How does a small binder hold a protein face where greasy side chains and charged ones sit side by side? The greasy patches reward burial, while each charge wants an opposite charge nearby and suffers beside a like one. The target here is the bacterial ribosomal protein bS6, and the binder is a nanobody, a single antibody domain that reaches out with three loops, CDR1 to CDR3.

The target's sequence: MREYETMYILDPELDEESINGLVDKFKALIEERGGEVKEIDRWGKRRLAYPISHRKEGYYVVMNFSATPSAAQEMERVFKITTGVLRHIIFRKDK

The starting nanobody: QVQLVESGGGLVQPGGSLRLSCAASRSSSGLLSMGWYRQAPGKERESVASHKDDGTIRYADSVKGRFTISRDNAKNTVYLQMNSLKPEDTAVYYCTTLDAEEFERSWGQGTQVTVSS

Residues are numbered sequentially along each chain. The structures and the outcomes below are all computed, and only experiments could confirm them.

The site is mostly a strand surface. Target residues Met7, Ile9, Trp43, Tyr60, Val62, Ile89 and Phe91 offer nonpolar or aromatic surface. Around them lie the acids Glu5, Glu39 and Asp41 and the bases Arg46, Arg87 and Lys93. In the starting model, the binder's CDR1 Leu32 covers Trp43 and Arg46, and CDR2 supplies charges. CDR3 brings Phe103 to the greasy patch and Arg105 to Glu5. This design is the first incumbent, the running best against which each step is compared.

Step 1 combines Asp53→Ser and Arg58→Trp in CDR2 with Phe103→Met in CDR3. Asp53 forms a salt bridge with target Arg46, Arg58 pairs with Glu39, and Phe103 lies against Met7, Ile9, Arg87, His88 and Ile89. By the score the variant is level with the incumbent, which stays. Met103 keeps all of Phe103's contacts, probably because it is also large and nonpolar. Ser53 only grazes Trp43 and Arg46, and Trp58 has no lasting contact, so two modelled salt bridges vanish without a clear net cost.

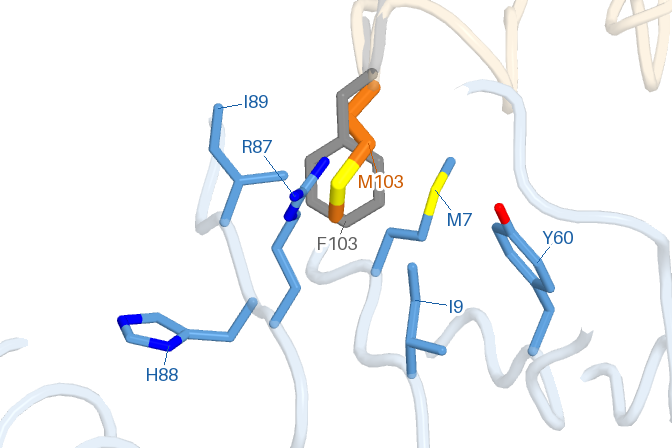
Phe103→Met in close-up, with the old side chain gray, the new one orange, and target residues Met7, Ile9, Tyr60, Arg87, His88 and Ile89 blue. Here and below, any dashes link polar atoms that lie close in one sampled model; the text follows the consensus of the predictions, so the two can differ.

Step 2 brings Ser28→Ala and Leu32→Pro in CDR1 and Lys52→Tyr in CDR2. Ser28 touches nothing steadily. Leu32 covers Trp43 and Arg46, while Lys52 forms a salt bridge with Asp41 and lies against Trp43. The variant is far inferior by the score, and the incumbent stays. The model no longer places the binder reliably, so new contacts cannot be read. Tyr lacks the positive charge that faces Asp41, a likely contributor, though the three mutations cannot be separated here.

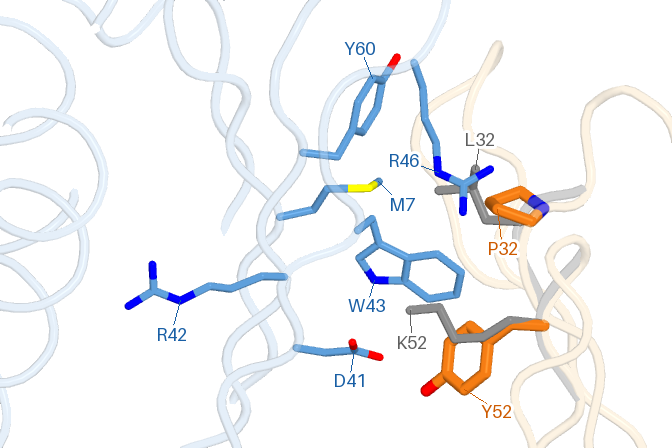
Leu32→Pro and Lys52→Tyr, laid onto the earlier design's pose, near target residues Asp41, Trp43, Arg46 and Tyr60.

Step 3 introduces Leu32→Ile, Lys52→Ser and, in CDR3, Leu98→Ile. Leu32 and Lys52 have the roles just described, and Leu98 rests on Met7 and Val62. Again the score puts the variant far below the incumbent, which is kept. Its placement on the target is too uncertain to interpret. The two Ile mutations preserve greasy character, whereas Ser removes a charge, so the lost charge is a reasonable suspect but not a proven one.

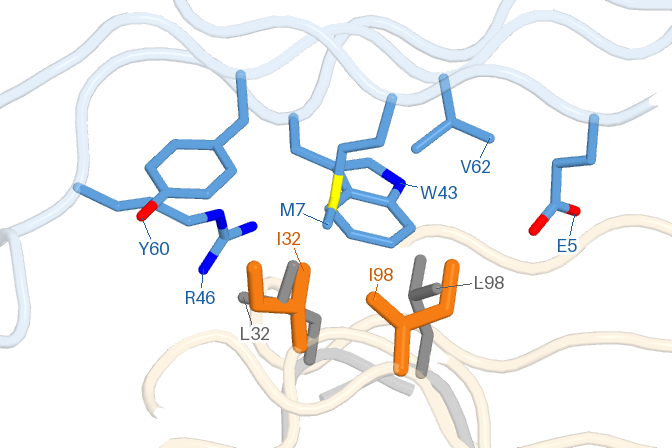
Leu32→Ile and Leu98→Ile beside target residues Met7, Trp43, Arg46, Tyr60 and Val62.

Step 4 is confined to CDR2: Lys52→Tyr and Arg58→Leu. The old side chains both face acids, Lys52 at Asp41 and Arg58 at Glu39. This pair is far inferior by the score, so the incumbent remains. No dependable arrangement emerges from the model. Two positive charges opposite two acids are gone, which probably hurts, but the step does not say which matters more.

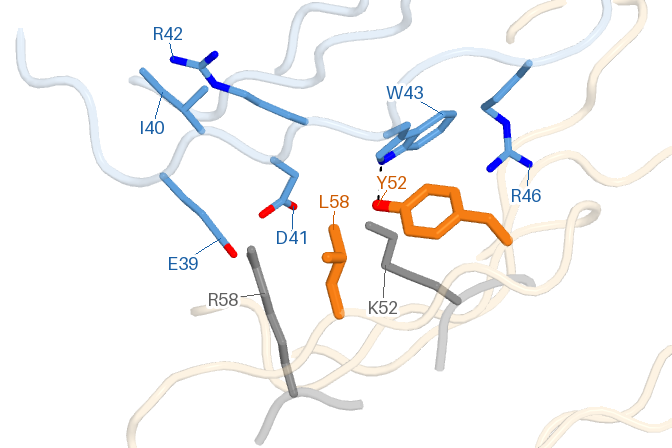
Lys52→Tyr and Arg58→Leu near target residues Glu39, Asp41, Trp43 and Arg46.

Step 5 carries Leu32→His, Lys52→Gly and Arg105→Leu. Leu32 covers Trp43 and Arg46, Lys52 pairs with Asp41, and Arg105, in CDR3, forms a salt bridge with Glu5. The outcome is far inferior by the score, and the incumbent holds its place. The predicted pose is again unreliable. Gly and Leu cannot replace the charges at 52 and 105, a plausible shared cause.

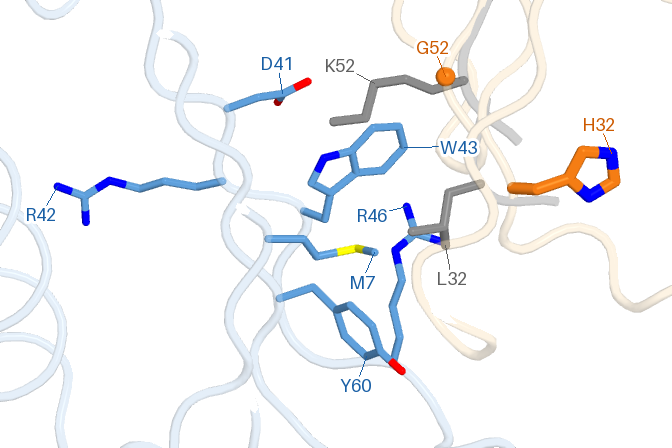
Leu32→His and Lys52→Gly, laid onto the earlier design's pose, near target residues Asp41, Trp43, Arg46 and Tyr60.

Step 6 visits the same three positions with Leu32→Phe, Lys52→Arg and Arg105→Lys. The incumbent's Leu32 touches Trp43 and Arg46, and its two basic residues pair with Asp41 and Glu5. By the score this variant is inferior, though not by the widest margin, and it is not carried forward. Here the contacts can be read. Phe32 still covers Trp43 and Arg46, Arg52 still pairs with Asp41, and Lys105 still pairs with Glu5 while also touching Phe91. Arg52 now sits near target Arg46, however, and that like-charge repulsion may be part of the cost. Framework Tyr37 also loses its hydrogen bond to Lys93.

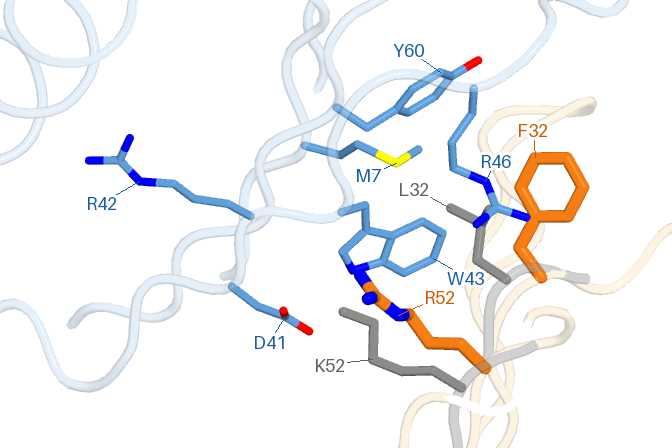
Leu32→Phe and Lys52→Arg near target residues Asp41, Trp43, Arg46 and Tyr60.

Step 7 pairs two CDR3 mutations, Phe103→Leu and Arg105→Tyr. Phe103 fills the patch around Met7, Ile9 and Ile89, and Arg105 pairs with Glu5. The score ranks the variant far inferior, leaving the incumbent in place. The model offers no trustworthy interface. Tyr cannot supply the positive charge opposite Glu5, which may weigh more than trading one greasy residue for another at 103.

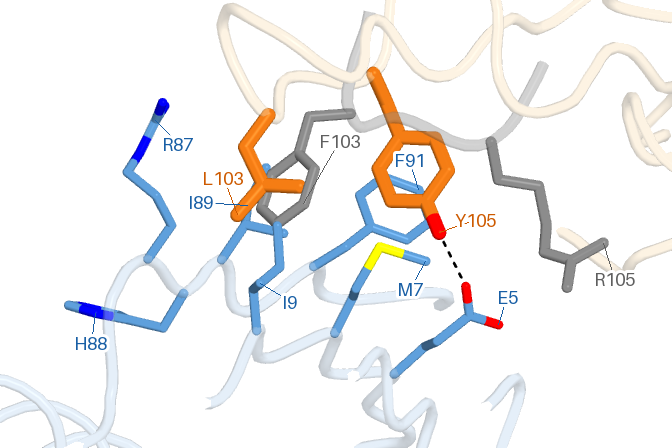
Phe103→Leu and Arg105→Tyr among target residues Glu5, Met7, Ile9, Ile89 and Phe91.

Step 8 makes one mutation in each loop: Gly30→Ser in CDR1, Ile57→Thr in CDR2 and Glu102→Leu in CDR3. None of the old residues has a steady contact with the target. The variant is superior by the score and becomes the new incumbent. The replacements do not make lasting contact either. Phe103 now also reaches Tyr60, but the contacts do not explain the gain, and no single mutation can claim it.

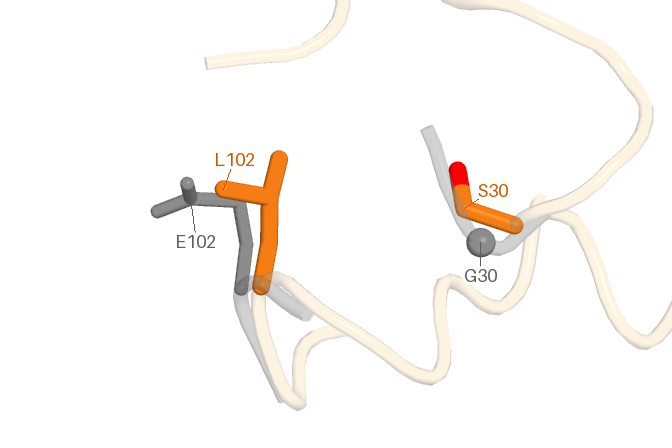
Gly30→Ser and Glu102→Leu, with no target residue close enough to be drawn.

Step 9, built on that new incumbent, joins Lys52→Asn to Arg105→Tyr. Lys52 pairs with Asp41 and touches Trp43, while Arg105 pairs with Glu5 and now also rests on Phe91. By the score the result is far inferior, and the incumbent stays. No pose is predicted with confidence. Asn and Tyr are both polar yet uncharged, so polarity alone probably does not replace the two positive charges.

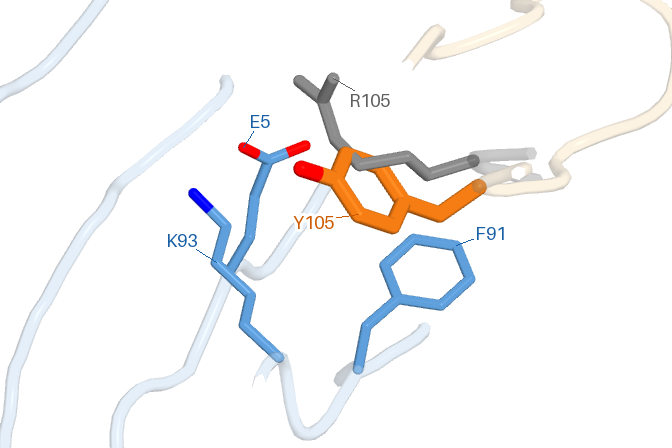
Arg105→Tyr near target residues Glu5, Phe91 and Lys93.

Step 10 tests Leu32→Pro with Arg58→Leu. Leu32 covers Trp43 and Arg46, and Arg58 forms salt bridges with Glu39 and Asp41. The variant is inferior by the score, and the incumbent is retained. Pro32 keeps both of Leu32's contacts, and Leu98 gains one with Trp43. Leu58 merely brushes Glu39. An uncharged Leu cannot pair with the acids, which likely accounts for some of the loss.

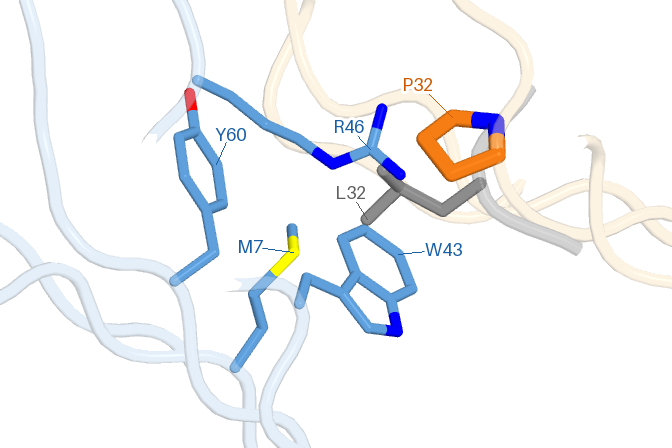
Leu32→Pro near target residues Met7, Trp43, Arg46 and Tyr60.

Step 11 returns to CDR3 with Phe103→Tyr and Arg105→Val. Phe103 spans Met7, Ile9, Tyr60, Arg87, His88 and Ile89, and Arg105 pairs with Glu5 and touches Phe91. The pair is far inferior by the score, so nothing changes in the incumbent. The binder's placement is once more uncertain. Val removes the charge facing Glu5, a probable contributor, but the effect of the added hydroxyl at 103 cannot be judged separately.

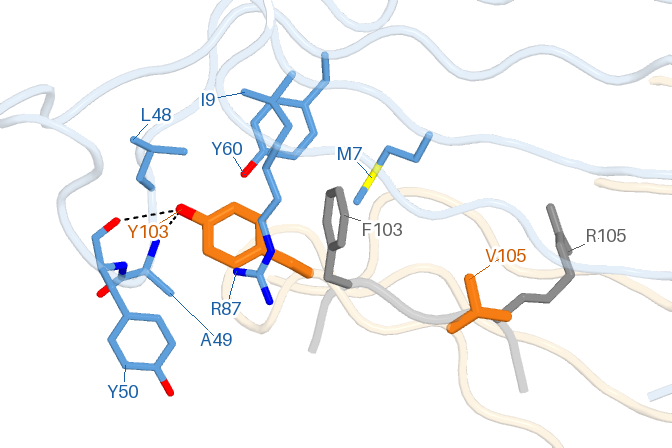
Phe103→Tyr and Arg105→Val near target residues Met7, Ile9, Tyr60 and Arg87.

Step 12 combines Arg58→Ile in CDR2 with Glu104→Val in CDR3. Arg58 pairs with Glu39 and Asp41, whereas Glu104 has only slight contact with Met7 and Phe91. This variant is inferior by the score, and the incumbent stands. Ile58 loses its hold on the target, and Val104 retains the same slight contacts. The missing charge at 58 is the likelier reason, though the mutations were made together.

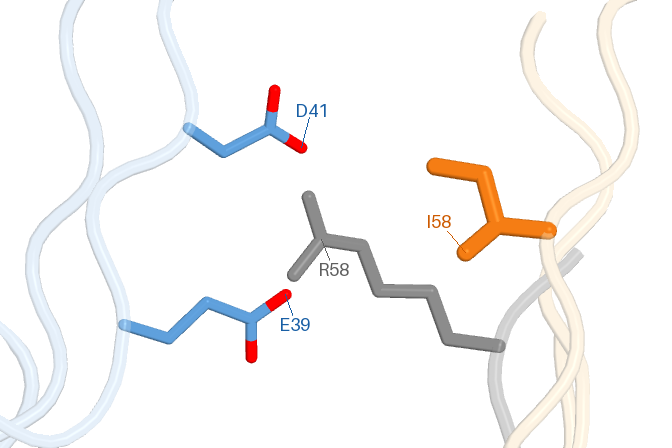
Arg58→Ile near target residues Glu39 and Asp41.

Step 13 takes the two mutations of step 10, Leu32→Pro and Arg58→Leu, and adds Lys52→Tyr. The incumbent is unchanged since then, so the comparison is direct: Lys52 pairs with Asp41 and lies against Asp41 and Trp43. The triple variant is far inferior by the score, a larger drop than the pair shows, and the incumbent stays. The predicted interface is no longer dependable. In this background, the extra loss follows Lys52→Tyr, consistent with a need for positive charge near Asp41.

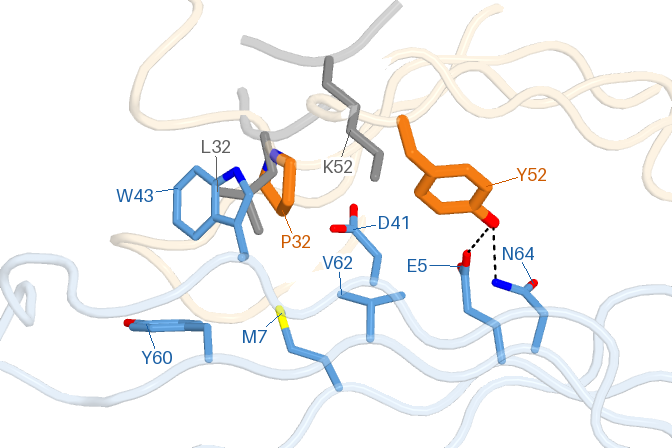
Leu32→Pro and Lys52→Tyr near target residues Asp41, Trp43, Tyr60, Val62 and Asn64.

Step 14 pairs Leu31→Phe in CDR1 with Asp53→Ser in CDR2. Leu31 has no steady contact, while Asp53 touches Trp43 and forms a salt bridge with Arg46. The variant is superior by the score and takes over as incumbent. Phe31 still lacks a lasting contact, and Ser53 only skims Trp43. Framework Arg45 gains contact with Asp94, but the contacts at the mutated positions do not explain the improvement, and the credit cannot be divided.

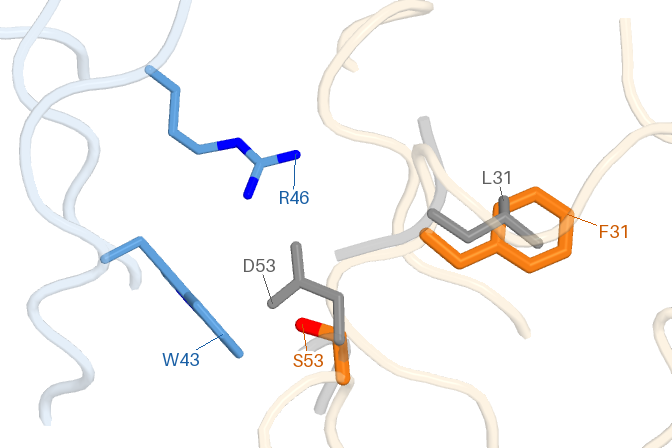
Leu31→Phe and Asp53→Ser near target residues Trp43 and Arg46.

Step 15 starts from this incumbent with Ser53→Gly and Leu98→Ile. Ser53 has its slight contact with Trp43, and Leu98 lies against Glu5, Val62 and Phe91. The outcome is far inferior by the score, and the incumbent remains. Its pose cannot be trusted. Leu and Ile are similar in size and greasiness, so simple chemistry does not explain so large a drop.

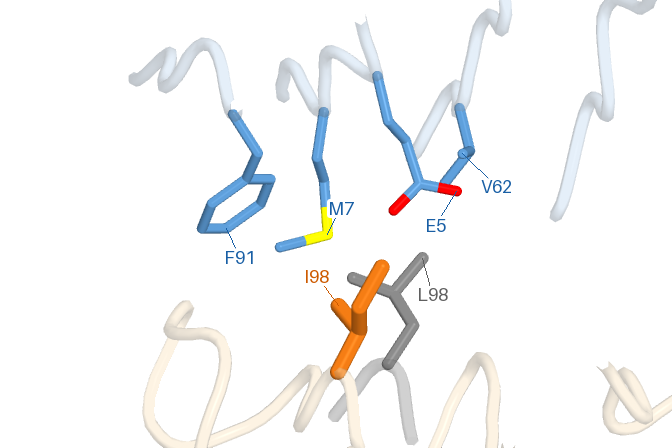
Leu98→Ile near target residues Glu5, Met7, Val62 and Phe91.

Step 16 brings Ser29→Asp, Leu32→Pro and Lys52→Tyr. Ser29 grazes Arg46, Leu32 covers Trp43 and Arg46, and Lys52 pairs with both Glu39 and Asp41. The variant is far inferior by the score, so the incumbent is kept. This time the contacts are legible. Asp29 grazes Trp43, Pro32 touches Trp43 and Val62, and Tyr52 has only light contact with Glu39, Asp41 and Asn64. Losing Lys52's charge beside two acids is a likely cause. Arg45 also loses Asp94, and Phe103 loses Tyr60.

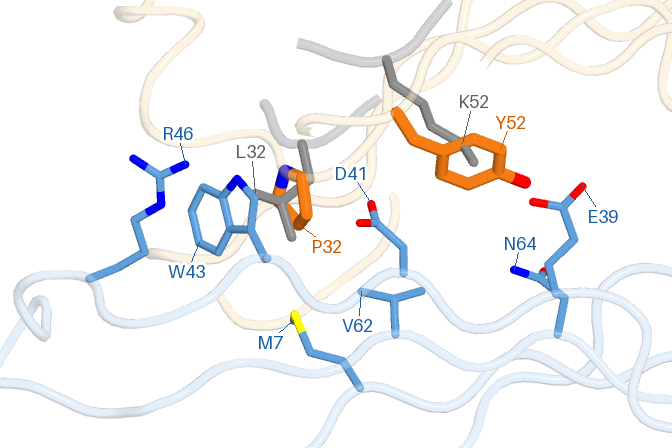
Leu32→Pro and Lys52→Tyr near target residues Glu39, Asp41, Trp43, Arg46 and Val62.

The overall best is therefore the design from step 14, far superior to the starting nanobody by the score, with a predicted interface of moderate confidence. It carries Gly30→Ser, Leu31→Phe, Asp53→Ser, Ile57→Thr and Glu102→Leu.

The final sequence: QVQLVESGGGLVQPGGSLRLSCAASRSSSSFLSMGWYRQAPGKERESVASHKSDGTTRYADSVKGRFTISRDNAKNTVYLQMNSLKPEDTAVYYCTTLDAELFERSWGQGTQVTVSS

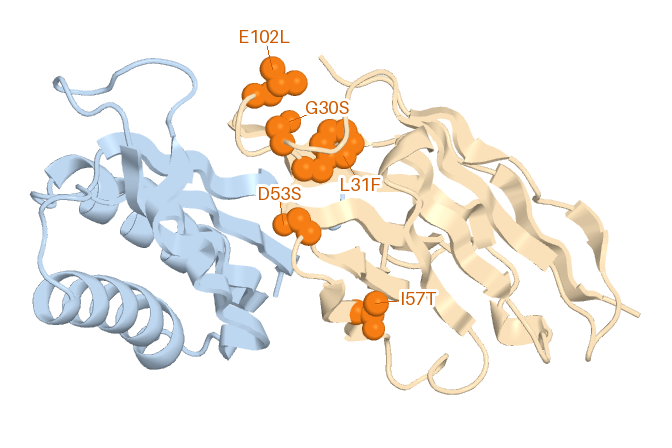
The whole final complex, with the target pale blue, the binder pale orange, and the side chains that differ from the start as orange spheres.

What does this target want from a binder? The predictions favor positive charge at binder positions 52 and 105, facing Glu39 and Asp41 on one side and Glu5 on the other. At 52, every uncharged replacement falls far behind, and steps 10 and 13 give the cleanest evidence. At 105, the uncharged replacements also fall far behind, but always with other mutations. Lys is the better-supported choice at 52 and Arg at 105, since the swapped pair in step 6 loses less but still loses.

Position 103 favors a large nonpolar side chain over Met7, Ile9 and Ile89. Phe is the safe choice, and Met looks tolerable. Leu32 and Leu98 are best kept as greasy contacts, although none of their replacements is tested alone. Arg58 suits the acids near it, but its role is less certain: Leu and Ile accompany losses, while Trp appears in a variant that breaks even. Asp53 seems dispensable, because Ser appears in both a level variant and a superior one.

Avoid stripping the positive charges that face the acids, and be wary of crowding Arg46 with another base. Finally, mutations with no lasting contact can still accompany a predicted gain, so a contact list is a guide to this interface, not a full account of it.